Designing a minibinder against a Staufen homolog 2 domain

A histidine, set on a strand among aromatic and methionine side chains, was the most distinctive residue of this site. The target was the DRBM domain of zebrafish double-stranded RNA-binding protein Staufen homolog 2, and the binder was a miniprotein of 91 residues. All structures and binding effects described here were computed, not measured, however believable they may seem.

Target sequence: QPSQQLEYLAHIQGFQVQYSDRQTDKEFMTYLTLSPVQMTFHGIGSSIPASHDQAALSALKQLSE

Starting binder: SRMERALERIRRFKERSERRLPENLAWAERNEADALRHVEAWAAKDPGATEEEVREEKEMIRQSYRNLKRWHRRRFPRRLLRFILRALAEA

Backbone model:
Amino acid sequence: QPSQQLEYLAHIQGFQVQYSDRQTDKEFMTYLTLSPVQMTFHGIGSSIPASHDQAALSALKQLSE
Amino acid sequence: SRMERALERIRRFKERSERRLPENLAWAERNEADALRHVEAWAAKDPGATEEEVREEKEMIRQSYRNLKRWHRRRFPRRLLRFILRALAEA
Repeated sequence: QPSQQLEYLAHIQGFQVQYSDRQTDKEFMTYLTLSPVQMTFHGIGSSIPASHDQAALSALKQLSE
Repeated sequence: SRMERALERIRRFKERSERRLPENLAWAERNEADALRHVEAWAAKDPGATEEEVREEKEMIRQSYRNLKRWHRRRFPRRLLRFILRALAEA
């Protein structure tokens, strides 16, 4: 589960992970912000957990390069 | 020779990294555009969305993706230097 994997990575790396959610129509949009670097990723899903996971997957891919 | 092999490893790593940086920057730009489109869709459908709220959210998105692009740019030379030093030390 991407969101759980990101939380673990953030813990050992010293990053803070913050989620912010919005409902747009029948979709949820989530911003995932990593601090203190202030990088943001987004995710779209039909539920809050789904949008969290999409955002987290994007962050994991970019951080792993 | 060992030195020749090390230099070839460095060349290949540099070429891969140089290709990857533009790809990462392009990804950031596409995702910024996607996020901005979703904000506009929200604003168009939510009568409670104010112009100020929309503007502030767009600026937050733009700044965040600028930070991501900066992070990619700053990390590339450090990774390359570290790889070069390791490859030369092993030769």

The binder's first two helices lay across the target's strands, which carried H42, and reached the end of a target helix at Q62 and L63. Each design added mutations to the parent sequence, meaning the best binder so far, and was compared with it. Mutations always refer to the binder.

1. R75I was predicted to bind more weakly than the parent sequence. In helix 2, R75 had hydrogen-bonded to the backbone of target Q62 and rested against target E65. Isoleucine has no side-chain donor and probably suited this polar spot poorly, although the model could not place the mutant reliably.

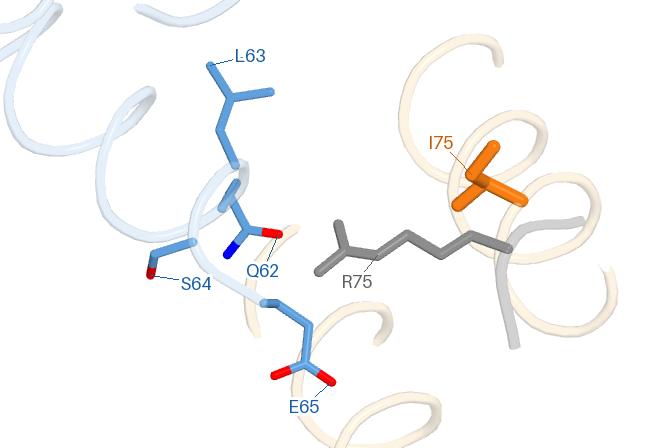
R75I beside target Q62, L63, S64 and E65, with the old side chain in gray, the new one in orange and target residues in blue. These views use one predicted model apiece and draw its polar contacts as dashes; the text follows the consensus of the predictions, so the two can differ.

2. With I61A, predicted affinity decreased. I61, in helix 2, had packed against target Y31 on a strand. No dependable arrangement emerged for the mutant, but alanine's lone methyl group was presumably too small to cover the aromatic ring.

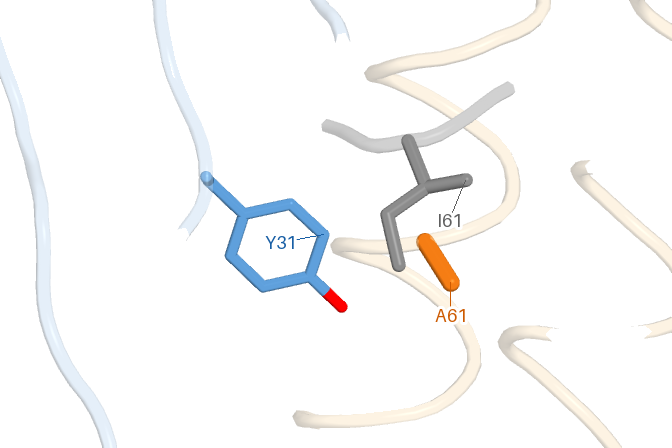
I61A and target Y31.

3. A41R scored below the parent sequence. A41, in helix 1, had made no lasting contact with the target, and the position of the arginine mutant was uncertain. The contacts therefore offered no explanation for the decline.

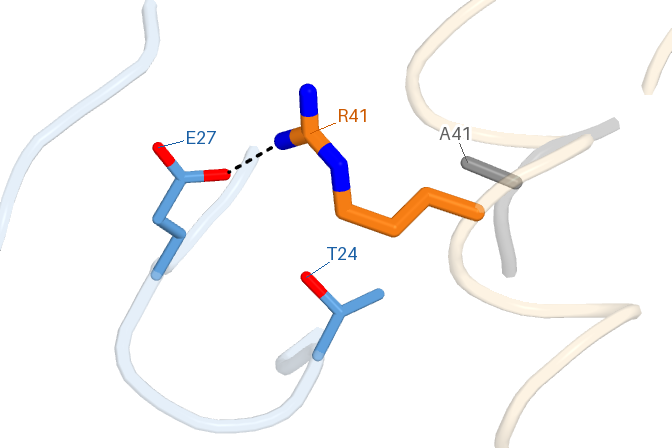
A41R with target T24 and E27.

4. E57V and R79K together were predicted to impair binding. Both sat in helix 2, where E57 had formed a salt bridge with target R22 and hydrogen-bonded to and packed on target Y31, while R79 had paired with target E65. Valine removed a charge and lysine kept one, but the modelled complex was unreliable and neither mutation could be singled out.

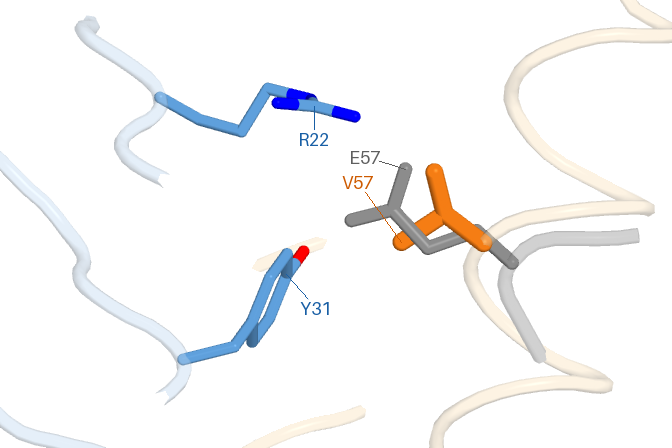
E57V next to target R22 and Y31.

5. D34R was less likely to bind, by the model. From helix 1, D34 had leaned on target H42 and hydrogen-bonded to it. A short carboxylate is a natural partner for histidine, and a long, positive arginine may have fitted less well, though its placement remained unresolved.

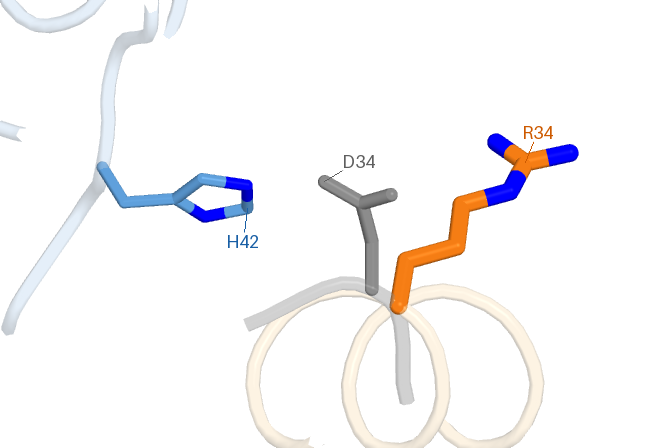
D34R near target H42, with the mutant superimposed on the earlier design's pose.

6. W27R was predicted to bind more tightly. The tryptophan in helix 1 had packed against target F41, S58 and Q62, whereas arginine only grazed target K61, Q62 and S64. Binder N31 moved from target H42 to a hydrogen bond with target Q62, and binder H38 replaced D34 as the hydrogen-bonding partner of H42. The gain may have come from this rearrangement, since the arginine's own contacts did little to explain it. W27R entered the parent sequence.

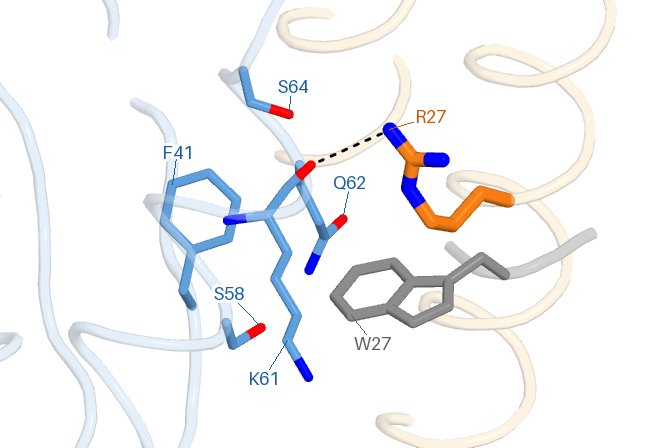
W27R among target F41, S58, K61, Q62 and S64.

7. W71V caused a large decrease in predicted affinity. W71, in helix 2, had lain against target M39 and L63, a hydrophobic patch where strand met helix. The model found no convincing complex for the mutant, and valine was probably much too small to cover that surface.

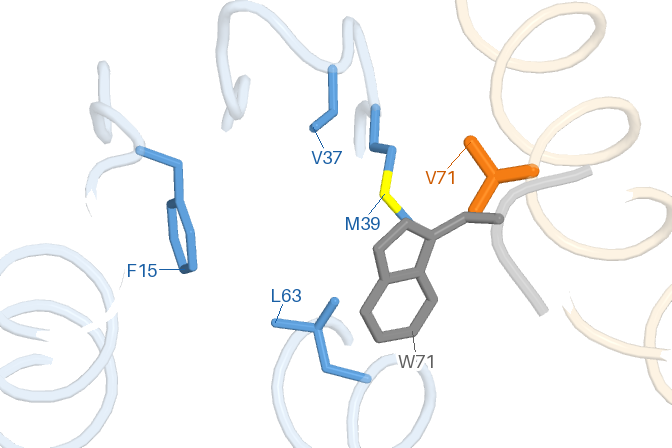
W71V with target F15, V37, M39 and L63.

8. R79N scored about level with the parent sequence and was not kept. Asparagine gave up the helix 2 salt bridge to target E65 and made no steady contact in its place. Meanwhile, binder D34 and A35 engaged target H42, and binder H38 met target M29. The salt bridge seemed dispensable, or else these small gains offset its loss.

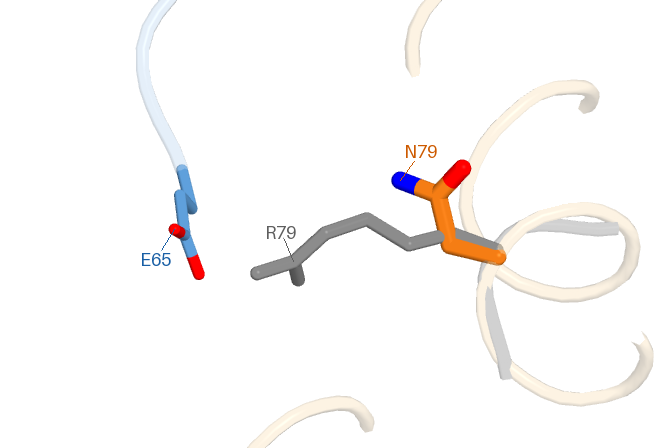
R79N and target E65.

9. The pair A35R and S64M was predicted to bind far more weakly. A35, in helix 1, had just brushed target H42. Binder S64, in helix 2, had fitted against target M39 and T40 and hydrogen-bonded to the T40 backbone. Both replacements added bulk close to the target's strands, so crowding was plausible, but no trustworthy structure showed whether either or both were responsible.

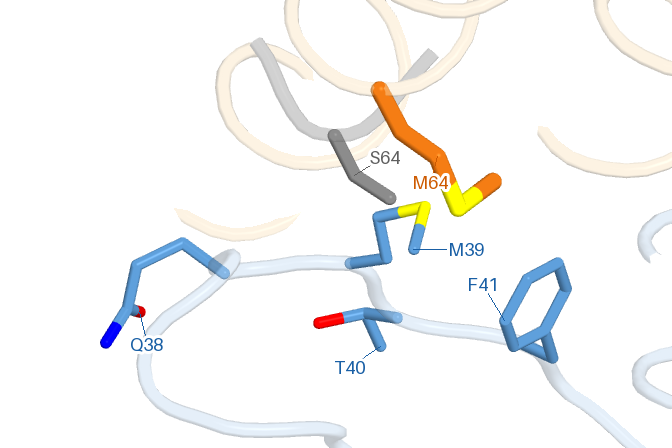
S64M by target Q38, M39, T40 and F41, with the mutant overlaid on the earlier design's pose.

10. Y65T with N67T, both in helix 2, scored below the parent sequence. Y65 had hydrogen-bonded to target Q62, and N67 to the backbone of target V37 and Q38. T65 made no steady contact, and T67 merely packed on target M39. Binder N31 also lost target Q62, which R27 now lay against, and D34 took target H42 back from H38. The threonines were probably too short to preserve the hydrogen bonds, though their separate effects were unknown.

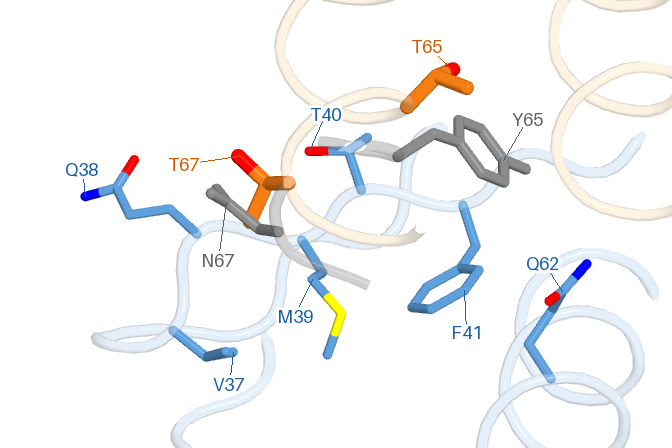
N67T and Y65T with target V37, Q38, M39, T40, F41 and Q62.

11. Combining N24E and L68Y was predicted to impair binding severely. N24, in helix 1, had scarcely reached target S64, while L68, in helix 2, had nestled among target M39, F41 and Q62. Tyrosine may have overfilled that largely hydrophobic space, or the new glutamate may have been repelled by target E65. The model settled on no clear arrangement that could distinguish these ideas.

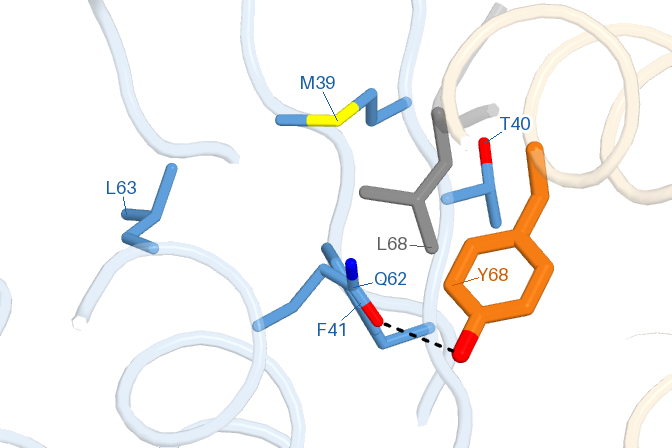
L68Y among target M39, T40, F41, Q62 and L63.

12. H72D was much less likely to bind, by the model. H72, in helix 2, had hydrogen-bonded to the backbone of target Q62. The mutant's placement was doubtful, but aspartate cannot normally donate a hydrogen bond, and the carbonyls exposed at the end of a helix tend to disfavor negative charge.

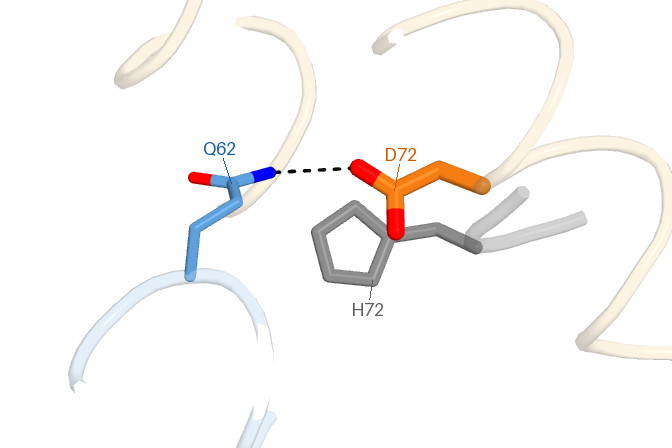
H72D and target Q62.

13. H72Y scored far below the parent sequence, again without a well-defined complex. Tyrosine offered a ring and a donor, but its hydroxyl lies much farther out than the histidine nitrogens. Taken with the aspartate result, this suggested that reaching the backbone of target Q62 required both the size and the hydrogen-bonding geometry of histidine.

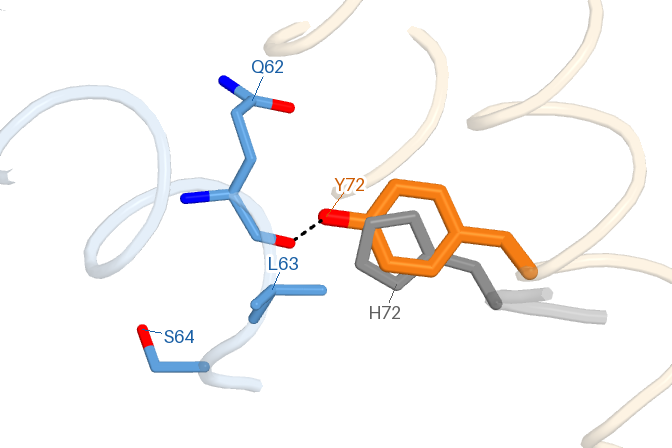
H72Y beside target Q62, L63 and S64.

14. With W42F, predicted affinity increased. In helix 1, phenylalanine covered the same strand residues that tryptophan had: target R22, Q23, T24, E27, F28 and M29. Binder D46 gained a salt bridge to target R22 and binder M60 reached target T40, while N67 lost its bond to the backbone of target V37. The smaller ring may have let the helices settle closer to the sheet. W42F was carried forward.

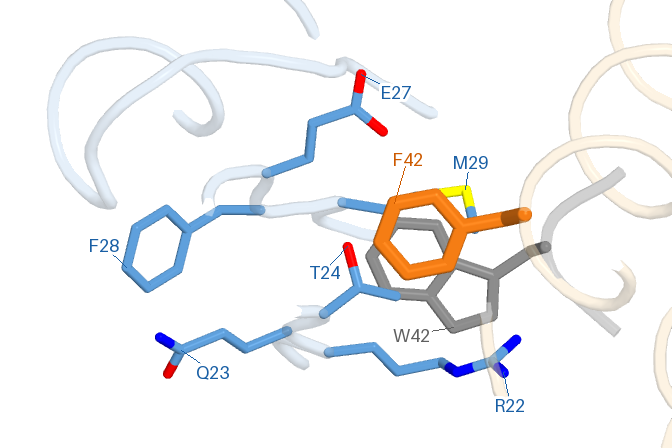
W42F against target R22, Q23, T24, E27, F28 and M29.

15. R20N left predicted binding essentially unchanged and was set aside. R20, in helix 1, had hydrogen-bonded to the backbone of target E65, which the shorter asparagine hardly reached. This bond to the target's final residue apparently contributed little.

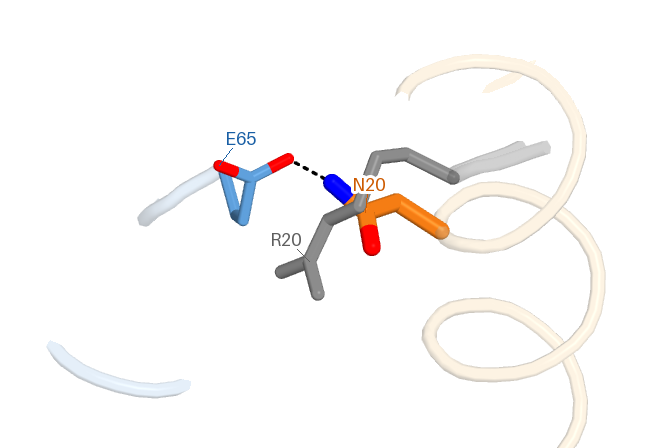
R20N and target E65.

16. N24L and A41R, both in helix 1, were together predicted to improve binding. N24 had only skimmed target S64 and E65, whereas leucine packed on E65. R41 formed a salt bridge with target E27, where alanine had made no steady contact. Binder R27 also bonded to the backbone of target Q62, and binder R75 packed on target E65. A41R alone had scored below the starting binder in design 3, so the gain could have reflected the leucine, the altered background or the combination. Both mutations joined the parent sequence.

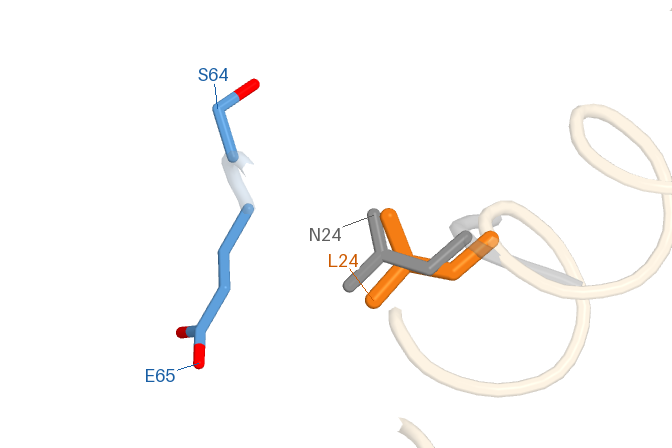
N24L with target S64 and E65.

17. E57K was about as likely to bind as the parent sequence, by the model, and was not adopted. Reversing this helix 2 charge removed the salt bridge to target R22 and the hydrogen bond to target Y31, but lysine still packed on the tyrosine. Binder V39 also met Y31 as M60 left it, and binder H72 touched target L63. Packing on the ring may thus have mattered more than charge at this position.

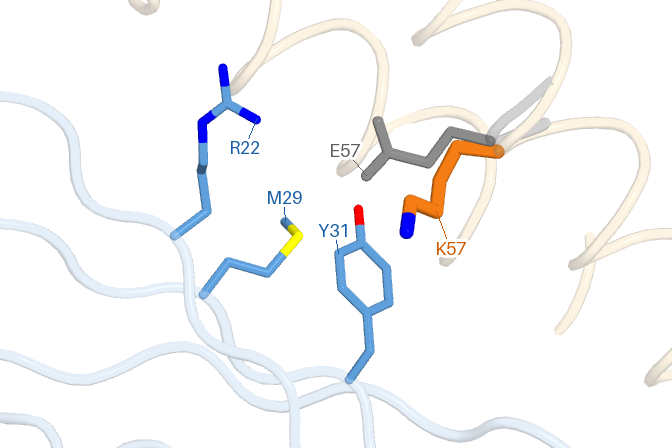
E57K with target R22, M29 and Y31.

18. M60F was predicted to bind more tightly. In helix 2, methionine had touched target Y31 and T40, while phenylalanine packed on T40 alone. Binder L24 moved from target E65 to Q62, adding packing and a backbone hydrogen bond. Binder R27 traded its bond to the Q62 backbone for packing on target K61, and R20 released the backbone of target E65. The rigid ring may have seated the binder differently, though its direct contact did not account for the gain. M60F was retained.

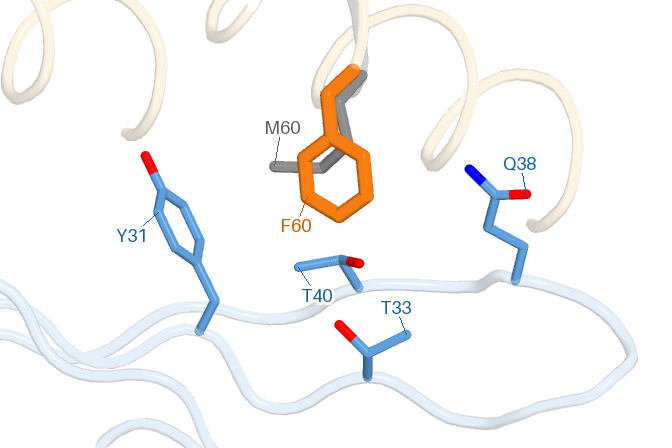
M60F near target Y31, T33, Q38 and T40.

The best design overall carried N24L, W27R, A41R, W42F and M60F. It scored far above the starting binder, and its interface was modelled with confidence.

Final binder: SRMERALERIRRFKERSERRLPELLARAERNEADALRHVERFAAKDPGATEEEVREEKEFIRQSYRNLKRWHRRRFPRRLLRFILRALAEA

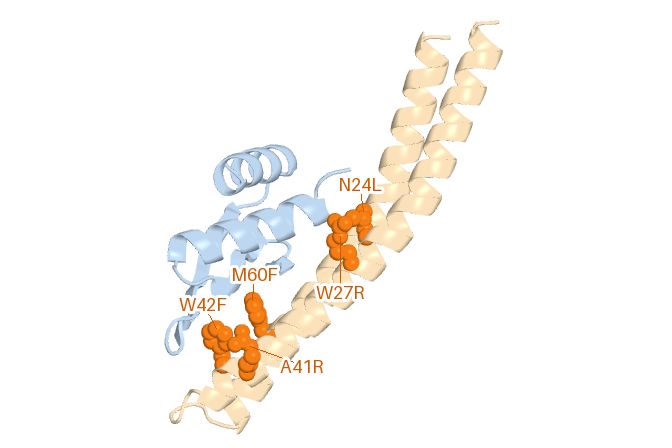
The whole final complex, with the target in pale blue, the binder in pale orange and side chains that differ from the start as orange spheres.

The predictions favored a binder that covered the target's hydrophobic surfaces with well-sized side chains. Binder W71 and L68 lay over target M39, L63 and F41, and binder I61 covered target Y31. Phenylalanine was preferred to tryptophan at binder position 42, on the strands around target R22 to M29, and to methionine at position 60, over target T40.

Around this packing, the model favored H72 for hydrogen bonding to target Q62, D34 for target H42 and arginine at binder position 27 beside target K61 and Q62. L24 and R41 were supported only as a pair. The salt bridges from binder positions 57 and 79 and the hydrogen bond from position 20 could each be given up at little predicted cost.

The predictions argued against shrinking binder positions 61 or 71, replacing H72 with aspartate or tyrosine, and placing arginine at 34 or isoleucine at 75. With less certainty, because these mutations came in pairs, they also favored keeping binder A35 and S64 small, L68 aliphatic, and Y65 and N67 long enough to hydrogen-bond to the target.